# Side-chain replacements in a minibinder against a DPANN phosphoesterase domain

Target, a calcineurin-like phosphoesterase domain-containing protein from the DPANN group: MKIFITSDTHFSHGNIIGYTGRPFKTAEEMDNEIIKRWDKKVGKDDLVIHLGDFGLGSKEEIIGIKNQLNGTIILLKGNHDHKSTREAGFILIKGALEIGKIIFSHSPLLKEDIPKGFINVHGHIHEKESFNGINVSVEKTGYAPISLEELSEIIKEKAK

Starting minibinder, 93 residues: QKDLSLEELKEILKKYFDENPEEFKEAFKKNDKERSLIVNLWIKDIKKRLSKELGLDEEEVNRNVLKIIKLIYDFMIEKTGKEPKLRLKLDIN

Folding the sequences together gives this model.
């Protein structure tokens, strides 16, 4: 079982393309390409930690996309993850997750909220650079999940 | 190996909370930080129970932890009508 991290996929959210400069012409093209890149890396028995803002749409649309994605998804609740997303059957968490010395959150944490020796990995700010942590919004990761091993290398490089 | 059903896990969680009814009740009164500590202790104790009572190895316990988190969350929402803000530890490899 491998662990992958992603954030801010914004499935079925056509306006996000213009807002953040995504290299897609339509929401359908965007969804299909993100799903393809996800399933190329993520196996059936793998875990994906999604840091929030999964998608915008009806319950049916969200379930349809969820069913095309490999792996088990833990979703951190983002600003756009409403009742439709919870009703789609996600393991949905409001707040944060810790693995070792990494704190995963939807939004960047304030420096005082990051314990010593910990690093914050987050989404929410899309194409922008993180001040206190590591931004893993899809705009920063090539619209594909990154493995926990890849994330560890990024953390190691940033420490020097 | 063993992936427990949600119904089997619900029964285990019900027994766990029936043994600690005042602790469960007090958790809803705590702030987000203190509640998170209590919930992380619950997860840790339930993992030990799965290992000891069902003979599950570490990987089997970890496969069930995600369902345990879902069930705890669903139960807290049922009791309070709100999604509790939690900082949860995932001790998975």
């Amino acid at each position: 079982m491998k662990i992958f991290i992603t954030s801010d996929t914004h499935f079925s959210h056509g306006n996000i393309i213009g807002y953040t400069g995504r290299p897609f012409k339509t929401a359908e093209e965007m969804d299909n390409e993100i799903i393809k890149r996800w399933d190329k890396k993520v196996g059936k028995d793998d875990l994906v930690i999604h840091l929030g803002d999964f998608g915008l749409g009806s319950k049916e649309e969200i379930i349809g996309i969820k069913n095309q994605l490999n792996g088990t998804i833990i979703l951190l609740k983002g600003n756009h993850d409403h009742k439709s997303t919870r009703e789609a059957g996600f393991i949905l968490i409001k707040g944060a997750l810790e693995i070792g010395k990494i704190i995963f959150s939807h939004s960047p944490l304030l420096k005082e909220d990051i314990p010593k020796g910990f690093i914050n990995v987050h989404g929410h700010i899309h194409e922008k650079e993180s001040f206190n942590g590591i931004n893993v919004s899809v705009e920063k990761t090539g619209y594909a999940p990154i493995s926990l091993e890849e994330l560890s290398e990024i953390i190691k490089e940033k420490a020097k | 190996q063993k992936d427990l059903s949600l119904e089997e896990l619900k029964e285990i969680l019900k027994k766990y909370f029936d043994e600690n009814p005042e602790e469960f009740k007090e958790a809803f009164k705590k702030n987000d930080k203190e509640r998170s500590l209590i919930v992380n202790l619950w997860i840790k104790d339930i993992k030990k129970r799965l290992s000891k009572e069902l003979g599950l190895d570490e990987e089997e316990v970890n496969r069930n932890v995600l369902k345990i988190i879902k069930l705890i969350y669903d139960f807290m929402i049922e009791k309070t009508g709100k999604e509790p803000k939690l900082r949860l530890k995932l001790d998975i490899n």

The site combines hydrophobic target residues (Ile3, Ile74, Ile91, Ile93) with charged ones (Lys77, Arg86, Lys94, Glu98). The binder's fourth helix lies against Ile74, Ile91 and Ile93. A loop then leads into a binder strand, residues 86 to 90, which forms backbone hydrogen bonds with target Lys94, Ala96 and Glu98.

All structures and outcomes here are model predictions, and none comes from experiment. Replacements are always in the binder, and the working design is the best sequence at each stage.

## The strand and its neighbours

The first mutant changes proline 84 to tryptophan, arginine 87 to glutamate and leucine 88 to valine. Pro84 grazes target Lys94, Arg87 rests on Glu98, and Leu88 packs on Ile93 while its backbone pairs with Ala96 and Glu98. Relative to the working design, the predicted association weakens. The binder docks differently: Glu87 forms a salt bridge with target Lys94, and Val88 pairs with Leu92. Charge reversal beside Glu98 may encourage this slip.

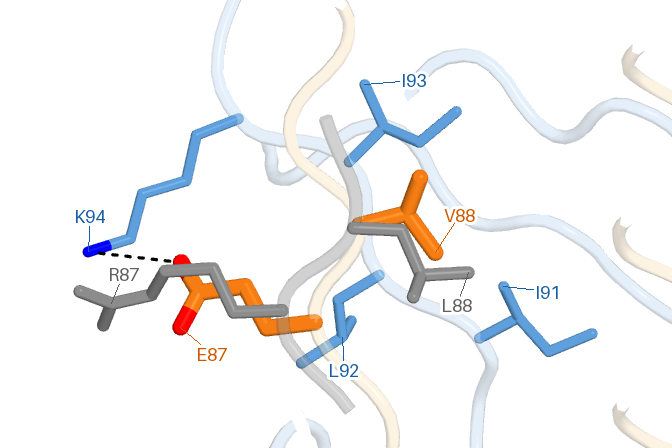
Leucine 88 to valine and arginine 87 to glutamate near target Leu92 and Lys94, with the old binder overlaid on the new pose (old side chains gray, new orange, target blue). Dashes in these pictures mark polar contacts in a single prediction; the text goes by what most predictions agree on, which may be fewer bonds.

The next changes leucine 86 to isoleucine, arginine 87 to glutamine and leucine 88 to glutamate, all in the stretch paired with target Lys94, Ala96 and Glu98. Following these replacements, predicted binding is greatly reduced. No reliable pose emerges, possibly because Glu88 brings a charge to hydrophobic target Ile93.

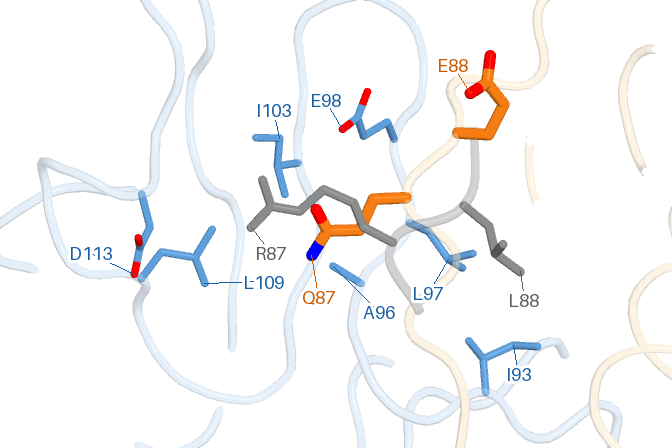
Arginine 87 to glutamine and leucine 88 to glutamate, drawn in the earlier pose near target Ile93 and Glu98.

Glutamate 83 to glutamine is combined with leucine 88 to arginine. Glu83 forms salt bridges with target Lys77 and Arg86, and Leu88 covers Ile93. The predicted verdict is a severely impaired binder, with no dependable placement. Both neutralising the acid and charging a hydrophobic contact could contribute.

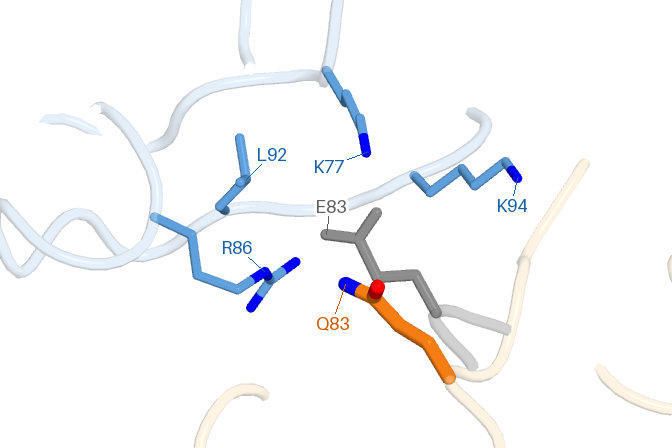
Glutamate 83 to glutamine, drawn in the earlier pose near target Lys77 and Arg86.

## Helix and strand contacts

Leucine 66 to arginine accompanies lysine 89 to arginine. Leu66 sits on target Ile74, and Lys89 on Glu98. The modelled association is far weaker than the working design's, and the pose is uncertain. Position 89 keeps its charge, so the likelier cause is a charged group facing nonpolar Ile74.

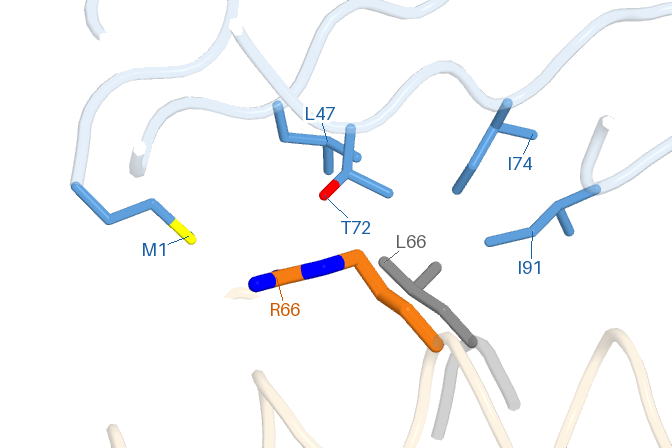
Leucine 66 to arginine near target Leu47 and Ile74.

Another mutant changes proline 84 to alanine and lysine 89 to leucine, residues that brush target Lys94 and lie against Glu98, respectively. Predicted binding is reduced. In a different pose, Leu89 packs on target Leu92 and Ala84 lightly touches the region around Asn67 and Gly89. A looser loop or the lost positive charge near Glu98 may be responsible.

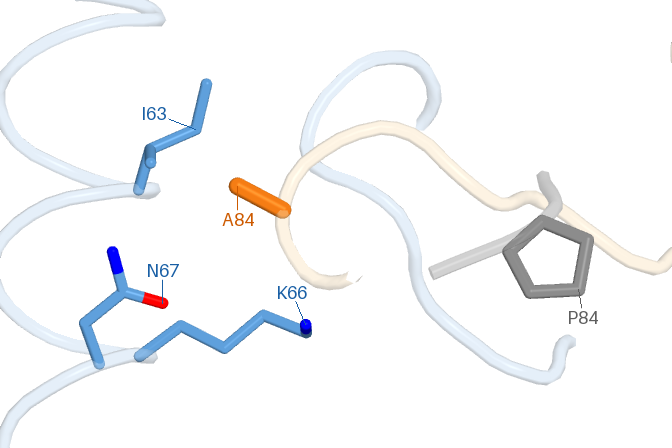
Proline 84 to alanine near target Lys66 and Asn67, with the old binder overlaid on the new pose.

Isoleucine 69 to aspartate, lysine 70 to isoleucine and lysine 89 to asparagine alter the contacts with target Ile93, Ile91 and Glu98, respectively. The computed verdict is a much poorer binder, which the model cannot place reliably. Aspartate against Ile93 is a plausible cause, since burying a carboxylate is costly.

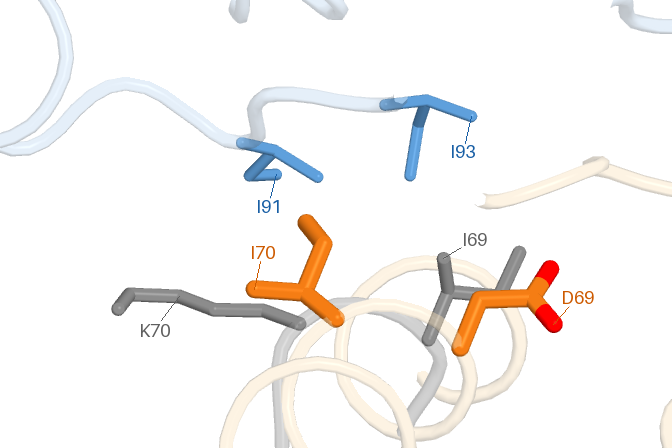
Lysine 70 to isoleucine and isoleucine 69 to aspartate, drawn in the earlier pose near target Ile91 and Ile93.

## The loops and adjoining positions

Aspartate 3 to glutamate is paired with lysine 85 to glutamate. Asp3 has no stable target contact, while Lys85 skims target Lys94 and Gly95. The predicted association strengthens, and this mutant becomes the working design. Glu85 packs on Lys94, and binder Arg63 gains packing and a hydrogen bond to the backbone of target Asp45. Glu3 stays clear of the target. Removing a positive charge beside Lys94 may explain the gain, although neither replacement is tested alone.

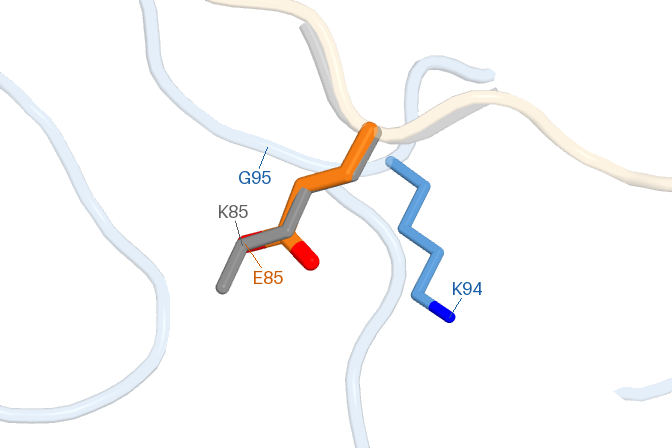
Lysine 85 to glutamate near target Lys94 and Gly95.

The following mutant changes glutamate 85 to proline, isoleucine 92 to leucine and asparagine 93 to glutamine. Glu85 contacts target Lys94, Ile92 contacts Ile3 and Ile99, and Asn93 contacts Ile99. Predicted binding falls sharply. Without a trustworthy pose, the contacts cannot show why.

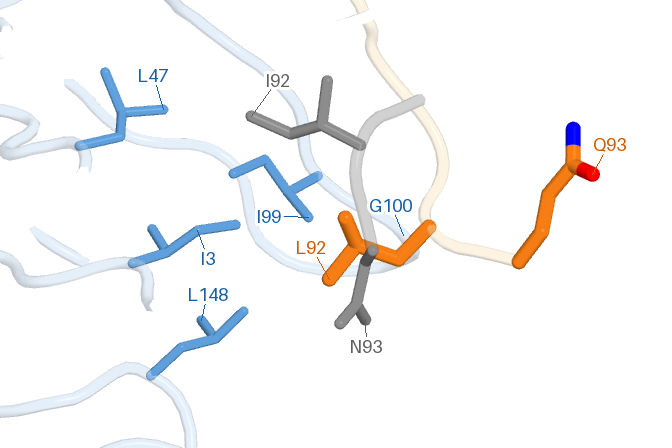
Isoleucine 92 to leucine and asparagine 93 to glutamine, drawn in the earlier pose near target Ile3 and Ile99.

Lysine 70 to glutamate comes with glutamate 83 to aspartate. Lys70 packs on target Ile91, and Glu83 bridges Lys77 and Arg86. The predicted verdict is a heavily impaired binder. Glu70 only grazes target Phe90, Asp83 moves to Lys94 without either salt bridge, and binder Leu88 and Leu90 lose hydrophobic packing. Aspartate may be too short to reach the basic pair, and glutamate may cover Ile91 less well than lysine's aliphatic stem.

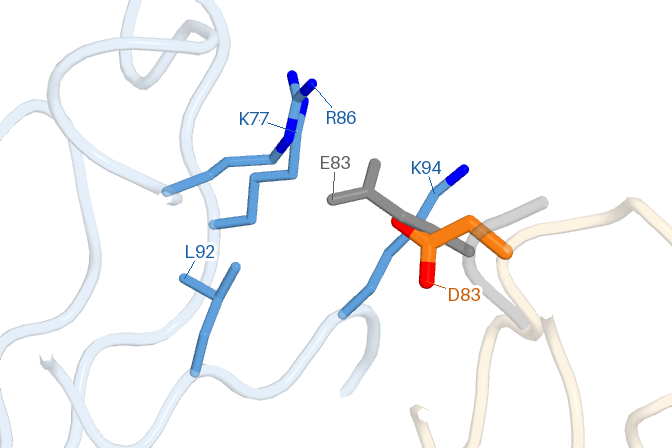
Glutamate 83 to aspartate near target Lys77, Arg86 and Lys94.

Arginine 87 to lysine is joined by asparagine 93 to histidine. Arg87 lies on target Glu98 and Ile103, and Asn93 on Ile99. The computed association weakens greatly. The pose shifts, Lys87 retains only Ile103, His93 has no lasting contact, and binder Glu85 leaves target Lys94. Positive charge alone may not substitute for arginine's broad guanidinium group.

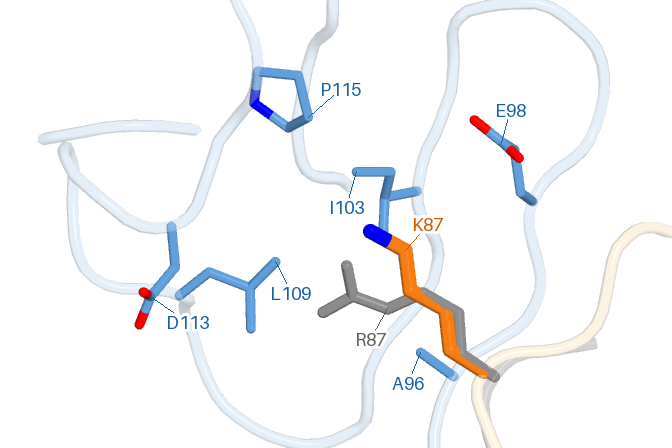
Arginine 87 to lysine near target Glu98 and Ile103.

## The helix face and surrounding positions

This mutant changes leucine 66 to methionine, isoleucine 69 to proline and proline 84 to alanine. Leu66 packs on target Leu47 and Ile74, Ile69 packs on Ile93, and Pro84 brushes Lys94. Predicted binding is much reduced. Met66 trades Ile74 for Thr72, and Pro69 touches Ile91 and Ile93, but binder Lys70 loses Ile91. Proline lacks a backbone hydrogen-bond donor and may distort the helix here.

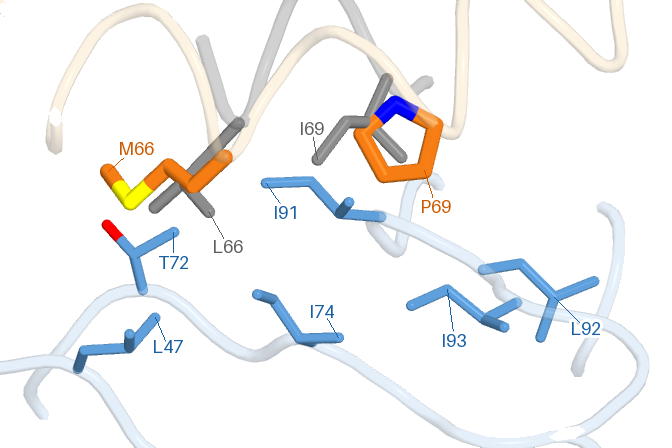
Leucine 66 to methionine and isoleucine 69 to proline near target Leu47, Ile74 and Ile93.

Next come isoleucine 46 to leucine, leucine 66 to proline and glutamate 85 to proline. Ile46 has no regular target contact, Leu66 covers target Leu47 and Ile74, and Glu85 lies on Lys94. The predicted verdict is an improved binder, and it becomes the working design. Pro66 packs on Thr72 and Ile74, Pro85 keeps Lys94, and Leu46 remains off the interface. Binder Leu88 gains target Leu97, although binder Glu59 loses Met1 and Arg63 loses its packing on Asp45. The prolines may stiffen a suitable backbone shape, but the credit cannot be divided. Position 85 evidently needs no acid, and the earlier Pro85 mutant more likely suffered from its other replacements.

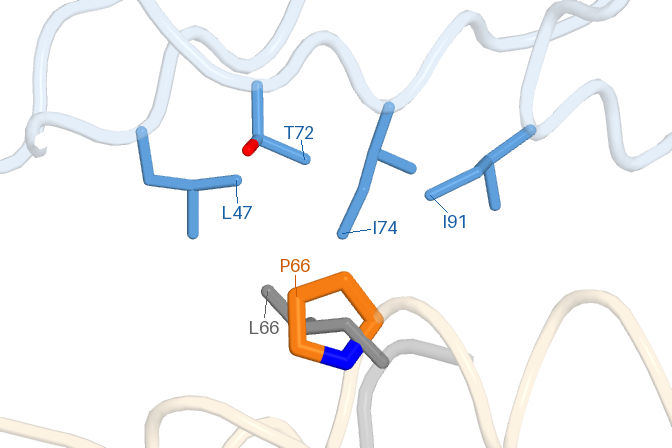
Leucine 66 to proline near target Thr72 and Ile74.

## The tail, helix and strand

Lysine 47 to arginine, proline 84 to valine and isoleucine 92 to leucine are combined. Lys47 has no persistent target contact, Pro84 grazes target Lys94, and Ile92 packs on Met1 and Ile3. The modelled association is far weaker. The binder docks differently, with Leu92 against target Ala96, Glu98 and Ile103, and neither Arg47 nor Val84 in steady contact. Both mutants carrying leucine at 92 fare badly, suggesting that isoleucine's shape matters, though the loss of Pro84 could also contribute.

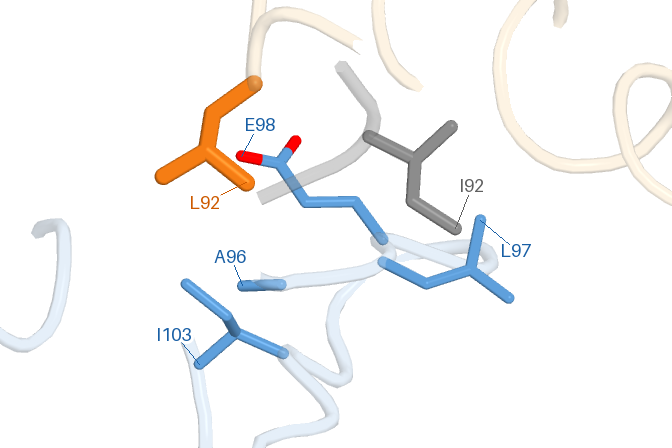
Isoleucine 92 to leucine near target Ala96, Glu98 and Ile103, with the old binder overlaid on the new pose.

A further mutant changes arginine 63 to lysine, lysine 82 to glutamate and asparagine 93 to leucine. Arg63 hydrogen-bonds to the backbone of target Asp45, Lys82 has no stable contact, and Asn93 skims Ile3 and Leu148. Predicted binding is essentially unaltered, and the working design stays. Lys63 packs on Asp45, Leu93 packs on Ile99, and binder Val65 and Pro66 reach target Met1. However, Pro66 loses Ile74, binder Tyr73 loses Ile93 and its hydrogen bond to Lys94, and binder Glu3 nears the like-charged Asp45. Gains and losses appear to cancel.

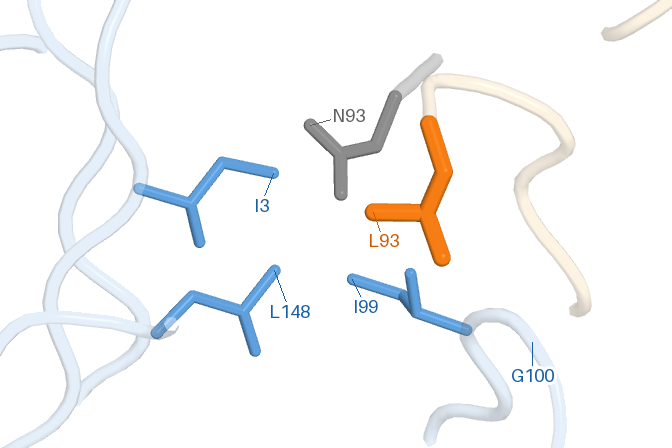
Asparagine 93 to leucine near target Ile3, Ile99 and Leu148.

Isoleucine 77 to glutamine is combined with arginine 87 to leucine and leucine 88 to isoleucine. Ile77 rests on target Arg86. Arg87 forms a salt bridge with Glu98 and packs on Ile103 and Pro115, while Leu88 packs on Leu97 and pairs with Ala96 and Glu98. The predicted verdict is a greatly impaired binder. In a new pose, Gln77 loses contact, Leu87 packs on target Leu92 and Lys94, and Ile88 pairs with the same two residues. As in the first mutant, losing Arg87 while placing a β-branched residue at 88 may shift the strand pairing.

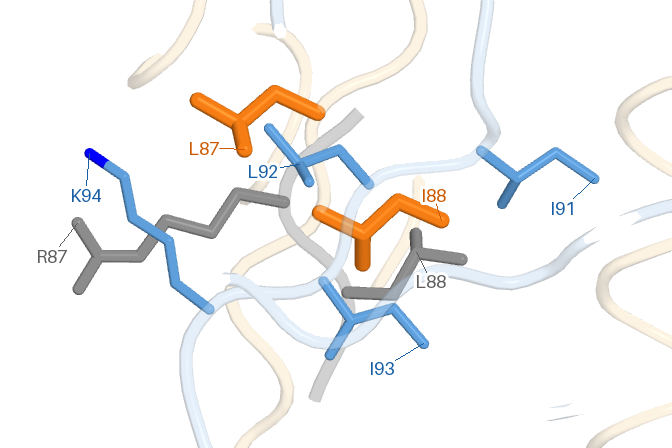
Arginine 87 to leucine and leucine 88 to isoleucine near target Leu92 and Lys94, with the old binder overlaid on the new pose.

## What the target asks of a binder

The best design overall is: QKELSLEELKEILKKYFDENPEEFKEAFKKNDKERSLIVNLWIKDLKKRLSKELGLDEEEVNRNVPKIIKLIYDFMIEKTGKEPPLRLKLDIN

It carries aspartate 3 to glutamate, isoleucine 46 to leucine, leucine 66 to proline and lysine 85 to proline. Its interface is modelled with confidence, and its predicted binding is far better than that of the starting design.

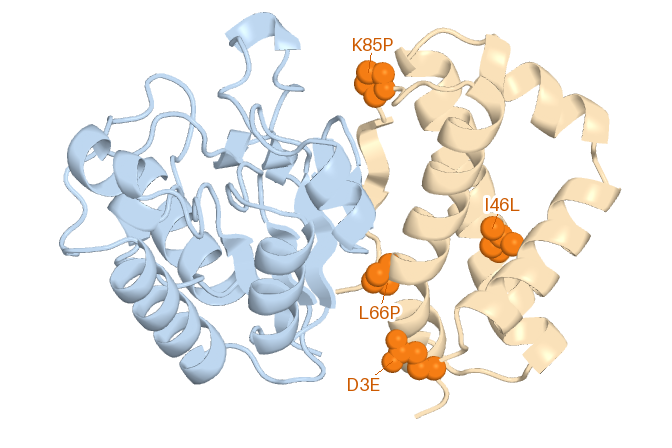
The final complex, with the target pale blue, the binder pale orange and side chains that differ from the start as orange spheres.

The predictions favor a binder strand paired with target Lys94, Ala96 and Glu98. It carries Arg87 and Lys89 against Glu98, and Leu88 and Leu90 against Leu97, followed by Ile92 on Met1 and Ile3. On the binder helix, they favor nonpolar packing by Pro66 on target Ile74, Ile69 and Tyr73 on Ile93, and Lys70 on Ile91. Binder Glu83 supplies an acid long enough to reach target Lys77 and Arg86, with Asp74 also bridging Arg86. The loop does best with Pro84 retained and proline or glutamate, rather than lysine, at 85.

Because every mutant combines replacements, the individual warnings are inferences. The predictions disfavor charge at binder positions 66, 69 and 88, proline at 69, a shorter or neutral residue at 83, leucine at 92, and any tested substitute for Arg87 or Leu88.